The target is a TfoX/Sxy family protein from Tenuifilum, possibly a single domain of it.

Target sequence: MNPFDALKERLLQIDGVEESTIMRKPCLRFNGDFLAMYLEKNNAIVIKTKPQLVKKYIDQGIASPFNITGRNFKEWIQLDQEFHNLAYDIITESIQM

Starting minibinder: SEEAEELRFLKRVLREIARALKRIAENGERPVIRVRVPKKSPAYRQILKDFVELFSSAGVTLTITREGDIALIEVELNN

The two are predicted to dock like this:
């Protein structure tokens, strides 16, 4: 079981959170908008949040920028394995905003 | 298989977007990507919609139009 499965079960209990896909990979959406996904090859949790929270978590050293084509995504962060225990709080903070 | 073909299309589109972004950054161009869509199906339409959503989060506006089996993807930066 990957670390995202337990997190997903918790998050799906929140109204508006649903299973979906993006780029043919499993993800979670909140009210139709991308919320989070797991990248198996990186063992990383990717989370969409507000730009000010992205900056906060990167400055705190707990997240890294999400980057695909040489561009950092203003609203996405990547949590590596040592920070997966923070994912629930980070995602729920995003939902409350 | 259809899944493998869809993945190849996904990777091709991603590569073309990356090249377009480089051209914008280096030359200030307004590139338009032309890619063949292997068949008319919800899977290919969804891949393109997913790219629009994904790159919107990176400050990139993708505008997609279809001319037959060709997708025209206009790429703009929205800083």
């Amino acid at each position: 079981m990957n670390p995202f499965d337990a997190l997903k079960e918790r998050l799906l209990q929140i109204d508006g959170v649903e299973e979906s896909t993006i780029m043919r990979k499993p993800c979670l959406r909140f009210n139709g908008d991308f919320l989070a996904m797991y990248l198996e090859k990186n063992n990383a949790i990717v989370i969409k949040t507000k730009p000010q929270l992205v900056k906060k978590y990167i400055d705190q050293g707990i997240a890294s920028p999400f980057n695909i084509t040489g561009r950092n995504f203003k609203e996405w962060i990547q949590l590596d394995q040592e920070f997966h225990n923070l994912a629930y709080d980070i995602i729920t903070e995003s939902i409350q905003m | 298989s259809e899944e493998a073909e869809e993945l190849r299309f996904l990777k091709r589109v991603l590569r073309e977007i990356a090249r377009a972004l480089k051209r914008i950054a280096e030359n200030g161009e307004r590139p338009v990507i032309r890619v063949r869509v292997p068949k008319k199906s919800p899977a290919y339409r969804q891949i393109l919609k997913d790219f629009v959503e994904l790159f919107s989060s990176a400050g990139v506006t993708l505008t997609i139009t279809r001319e037959g089996d060709i997708a025209l993807i206009e790429v703009e930066l929205n800083n």

Nothing here has been made or tested in a lab, so every structure and binding effect is a prediction.

## Isoleucine at 50

D50, in the binder's second helix, lies against target I22 and M23 and hydrogen bonds to the M23 backbone. Would D50I impair recognition of the target?

Yes, severely, by prediction. The variant has no reliable docking position. Isoleucine's side chain cannot hydrogen bond, so it probably leaves that backbone site unsatisfied.

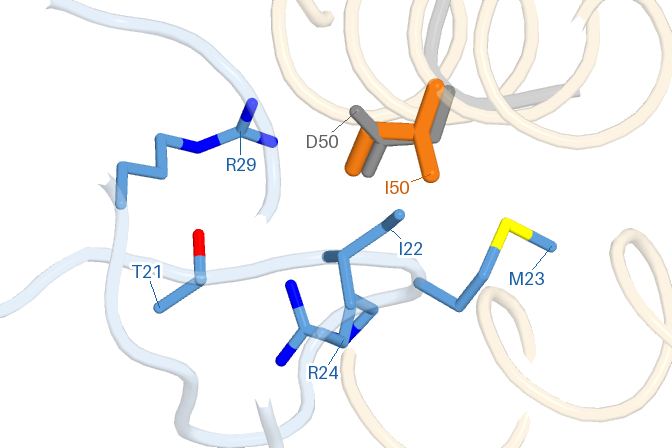
D50I overlaid on the earlier pose near target I22, M23 and R29, with the old side chain gray, the new one orange and target residues blue. Only one of the repeated predictions is pictured each time, with dashes for its possible hydrogen bonds; the discussion ignores those that don't recur across predictions.

## Asparagine at 55

F55, also in helix 2, rests on target loop residue T69. If the incumbent, the best design so far, acquires F55N, which way does binding move?

Sharply downward, most likely. No convincing complex emerges, perhaps because a small polar amide cannot replace the ring's broad nonpolar surface.

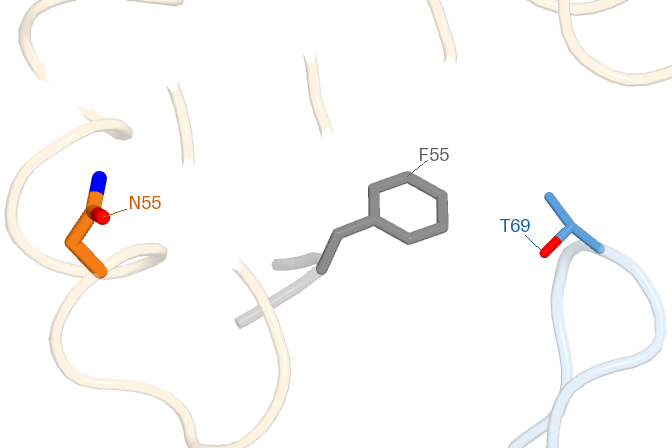
F55N overlaid on the earlier pose beside target T69.

## Positions 53 and 79

In helix 2, E53 forms a salt bridge with target R29 and a hydrogen bond to the F34 backbone. The binder's last residue, N79, grazes target K74. Does E53L+N79W make a stronger or weaker binder?

A much weaker one is predicted, with an uncertain pose. Leucine can make neither of glutamate's polar bonds, a plausible cause, though the tryptophan may contribute.

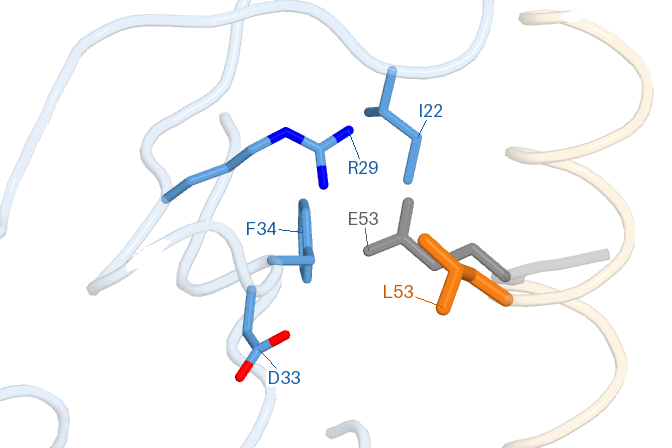
E53L with target I22, R29, D33 and F34.

## Histidine at 54

Binder L54 sits in helix 2 against target I68, F73 and W76. Is L54H favourable or unfavourable for binding?

Unfavourable, as modelled. Where the variant docks is unclear, but a polar imidazole seems a poor match for this greasy patch.

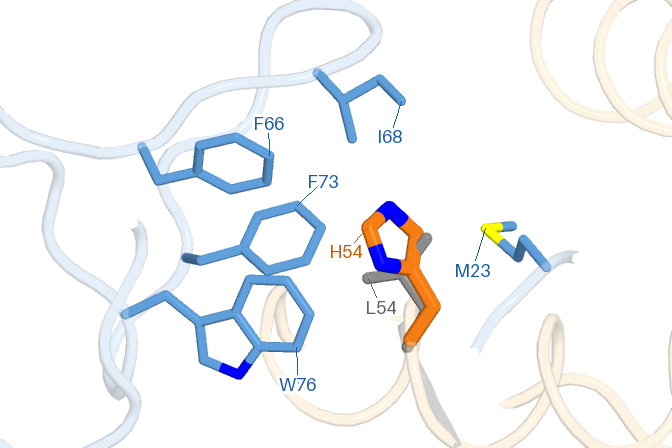
L54H among target M23, I68, F73 and W76.

## Positions 3 and 54

E3, at the start of the binder's first helix, only brushes target R24, while L54 covers the hydrophobic patch. What is the binding outcome of E3D+L54M?

A predicted improvement, and the pair becomes the incumbent. D3 forms a salt bridge with R24, and M54 keeps leucine's partners while reaching target M23. Binder F55 also meets target I68, and binder S57 hydrogen bonds to target E75. Either the charge pairing or methionine's flexible fit could be responsible.

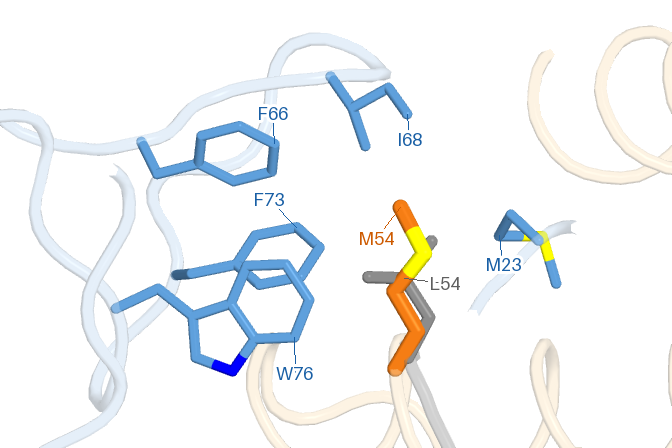
L54M among target M23, I68, F73 and W76.

## Isoleucine at 10

L10, in helix 1, leans on target M23 and R24. Is L10I a gain, a loss or neutral for binding?

A computed gain, and it is carried forward. I10 touches the same residues. Elsewhere, binder S57 adds a backbone hydrogen bond with target E75, while F55 leaves I68. Isoleucine's branching may seat the helix better, but the local contacts don't explain the result.

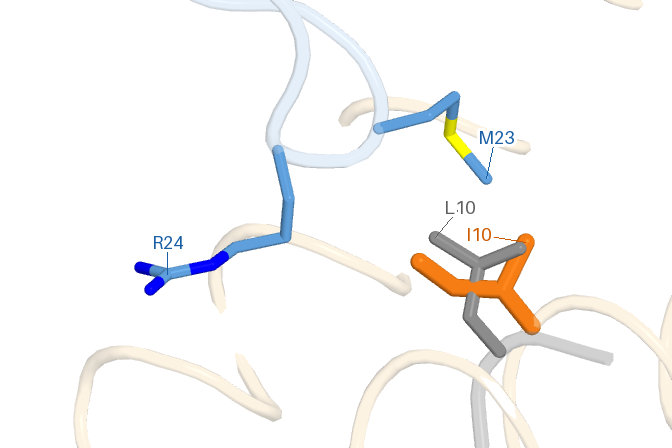
L10I beside target M23 and R24.

## Alanine at 53

Binder E53 bonds to target R29 and the F34 backbone, but also lies near the like charge of target D33. Would E53A impair recognition?

Yes, the predicted damage is large. A53 makes no lasting contact, and binder S57 loses its packing on target W76 and its backbone bond to E75. Glutamate's bonds apparently far outweigh any repulsion from D33.

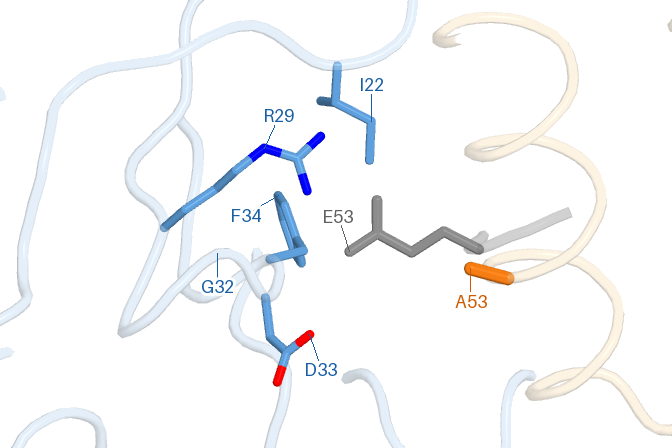
E53A with target R29, D33 and F34.

## Glutamate at 25

A25, in helix 1, has no consistent contact with the target. Where would binding move if the incumbent acquired A25E?

Probably nowhere, so the incumbent stays. E25 does form a salt bridge with target R71, but a charge pair at the interface's edge may barely repay the cost of displacing water.

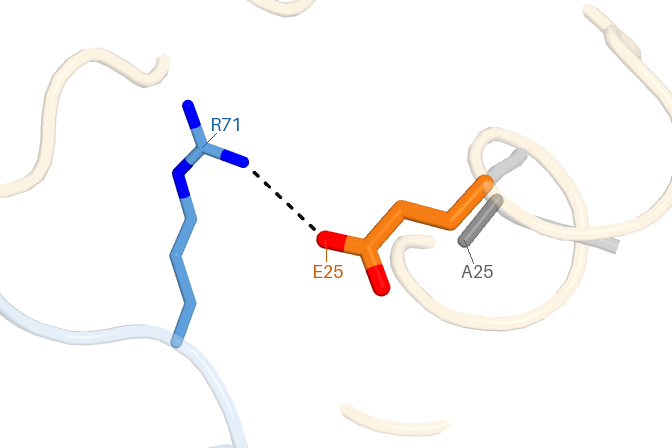
A25E beside target R71.

## Phenylalanine at 21

L21, in helix 1, just skims target T69 and R71. Would L21F give a stronger or weaker binder?

Neither: predicted binding is comparable, and the mutation is not kept. F21 settles against both residues, and binder F55 reaches target F73. Extra coverage of this loop seems to be worth little.

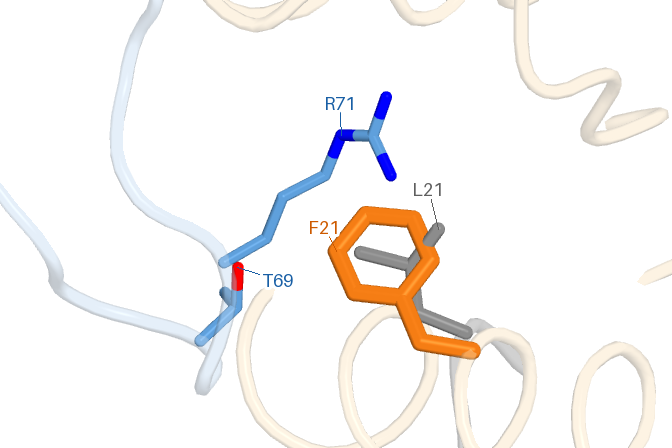
L21F beside target T69 and R71.

## Tyrosine at 6

E6, in helix 1, makes a salt bridge with target R24. Is E6Y favourable or unfavourable?

Favourable in the prediction, giving a new incumbent. Y6 lies against R24 in place of the salt bridge. Arginine offers a hydrocarbon stem and a flat head to pack on, and with binder D3 available to pair with its charge, a second acid may be redundant.

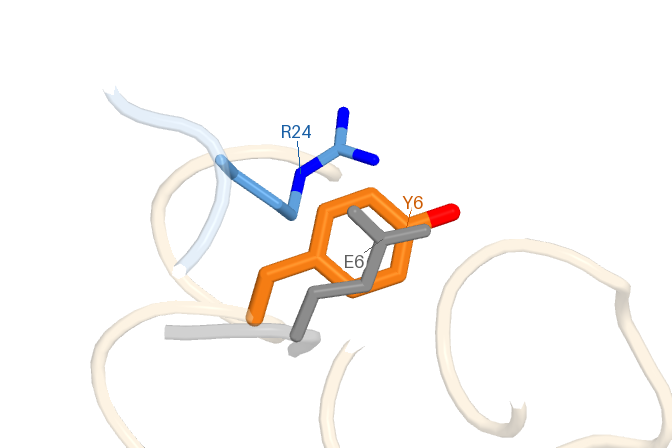
E6Y beside target R24.

## Methionine at 50

Binder D50 still touches target I22 and M23 and bonds to the M23 backbone. What does D50M do to binding?

It brings a steep predicted reduction and no trustworthy pose. Flexible methionine fares like branched isoleucine, which suggests that the problem is the missing carboxylate more than shape.

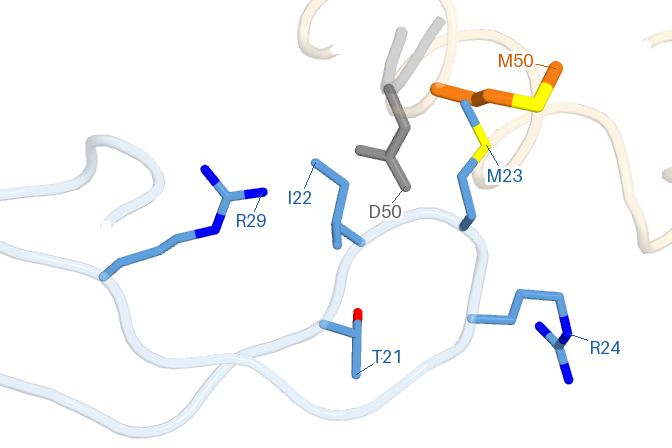
D50M overlaid on the earlier pose near target I22, M23 and R29.

## Positions 53 and 58

Binder E53 holds target R29 and F34. A58, in the same helix, nestles against target F73, and its backbone hydrogen bonds to R71. Is E53K+A58L a gain, a loss or neutral?

A heavy predicted loss, with the docking unresolved. Lysine would face a like charge in R29, and leucine may crowd F73, but this variant cannot separate the effects.

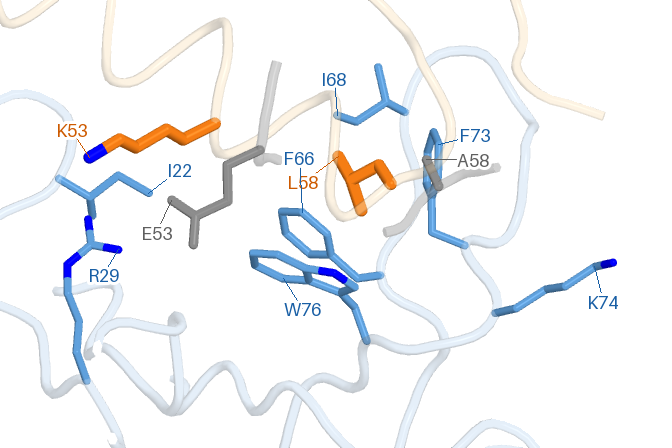
E53K+A58L with target R29, I68, F73 and W76.

## Tyrosine at 54

Binder M54 fits against target M23, F73 and W76. Would M54Y impair recognition?

Yes, and badly, according to the prediction. Y54 keeps those partners and adds target F66 and I68, yet binder S57 loses its hydrogen bonds to target E75. The rigid, hydroxyl-tipped ring may shift the helix out of place. Like histidine, it suggests that polar rings suit this patch poorly.

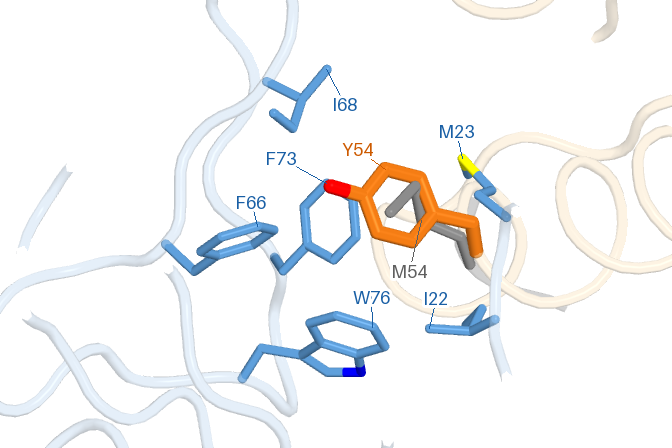
M54Y among target M23, F66, I68, F73 and W76.

## Isoleucine at 53

Binder E53 pairs with target R29 and the F34 backbone. If the incumbent acquires E53I, which way does binding go?

Far downward, most likely, and the binder cannot be placed with confidence. Hydrophobic bulk appears no substitute for glutamate's polar bonds.

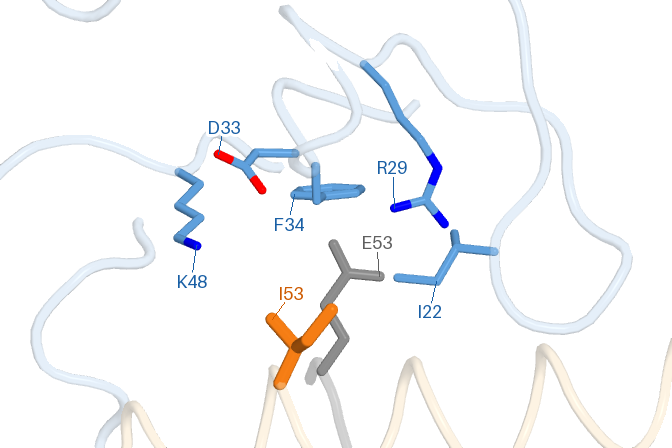
E53I with target R29, D33, F34 and K48.

## Positions 51 and 55

In helix 2, F51 touches target M23 and F55 touches T69. Would F51I+F55T bind more strongly or more weakly?

Much more weakly, by prediction. I51 still meets M23, but T55 hardly reaches T69. Binder E53 loses its bond to target F34, and S57 its bonds to E75. The earlier F55N result makes position 55 the likelier cause, though neither mutation is tested alone.

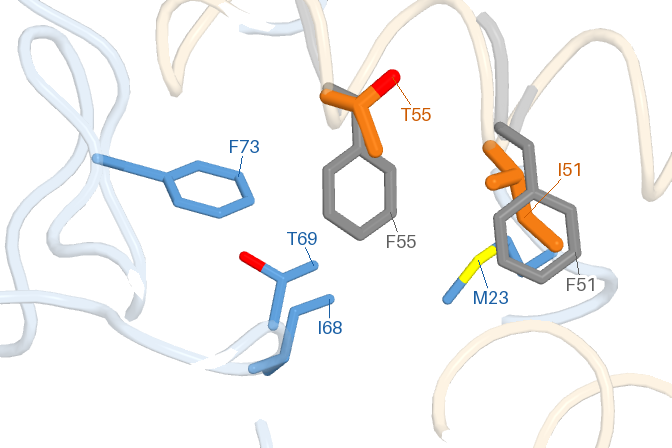
F51I+F55T with target M23, I68, T69 and F73.

## Lysine at 53

Binder E53 supplies the negative charge opposite target R29 and bonds to F34. Is E53K on its own favourable or unfavourable?

Strongly unfavourable, as computed. K53 finds no stable partner, and binder S57 loses its backbone bonds to target K74 and E75. Charge reversal is thus enough for a large loss without A58L. Since neutral replacements also fare badly, losing glutamate's bonds probably matters even without repulsion.

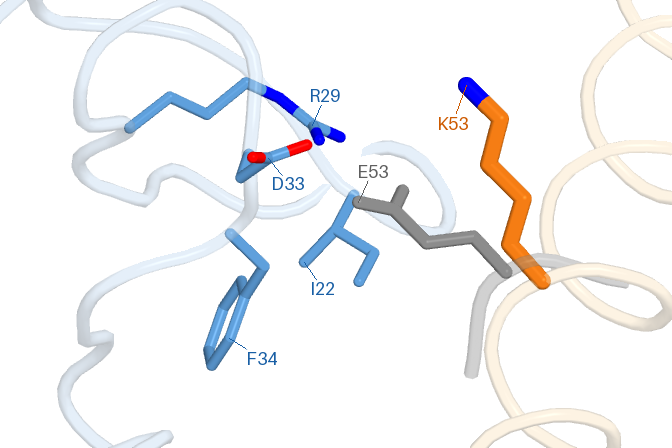
E53K with target R29, D33 and F34.

## Positions 6 and 51

Binder Y6 lies on target R24, and binder F51 on target M23. What is the binding outcome of Y6I+F51A?

A predicted improvement, and both mutations are kept. I6 still packs against R24, while A51 only grazes M23. Binder L14 and I47 now reach M23, and I10 regains contact with R24. Removing the ring at 51 may let its neighbours close in, although neither mutation can be credited alone.

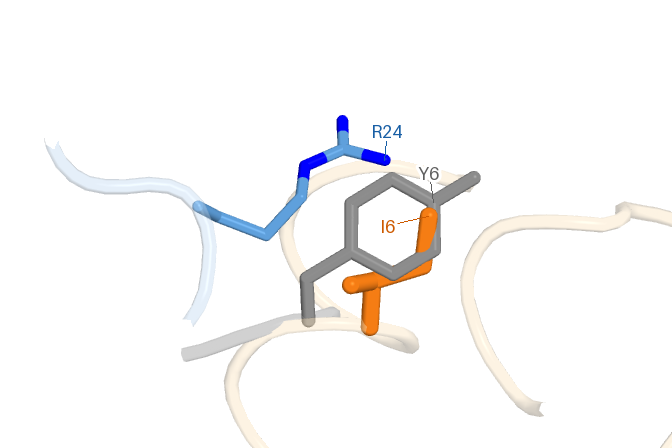
Y6I beside target R24.

## Asparagine at 53

Binder E53 retains its bonds to target R29 and F34, with D33 close by. Is E53N a gain, a loss or neutral?

A large predicted loss. N53 holds on to nothing, and binder L14, I47 and V60 slip off target M23, R24 and R71, respectively. Polarity alone seems insufficient, as asparagine lacks both glutamate's charge and its reach.

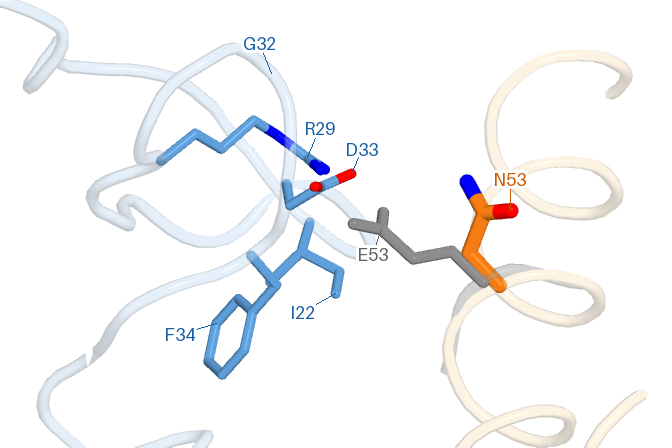
E53N with target R29, D33 and F34.

## What this target wants

The best design carries E3D+E6I+L10I+F51A+L54M. Its interface is modelled with confidence, and it is predicted to bind far better than the starting design.

Final sequence: SEDAEILRFIKRVLREIARALKRIAENGERPVIRVRVPKKSPAYRQILKDAVEMFSSAGVTLTITREGDIALIEVELNN

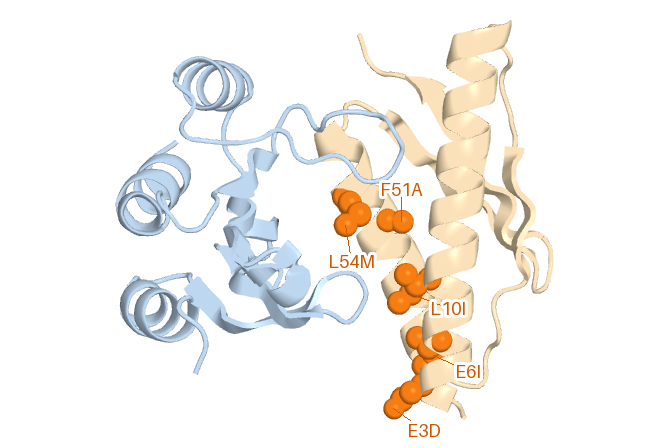
The final complex, with the target pale blue, the binder pale orange and side chains that differ from the start as orange spheres.

The predictions favour two acidic anchors in helix 2. D50 bonds to the target's M23 backbone and, in the final design, pairs with R29. E53 engages R29 and the F34 backbone. Every variant replacing either falls far behind.

Beside them, the predictions favour a nonpolar, nonaromatic side chain at 54, such as methionine against target F73 and W76, and phenylalanine at 55 against T69. Binder S57 hydrogen bonds along target K74 to W76, with A58 tucked against F73. Neither is mutated alone, but S57 loses bonds in several of the weakest variants.

Around target M23 and R24, the favoured arrangement is an acid at binder position 3 and hydrophobic packing from 6, 10, 14 and 47, with alanine acceptable at 51 in that setting.

The predictions argue against giving up either anchor, putting a polar ring at 54 or using a small polar residue at 55. Added contacts from 21 or 25 to the target's T69–R71 loop bring no computed benefit.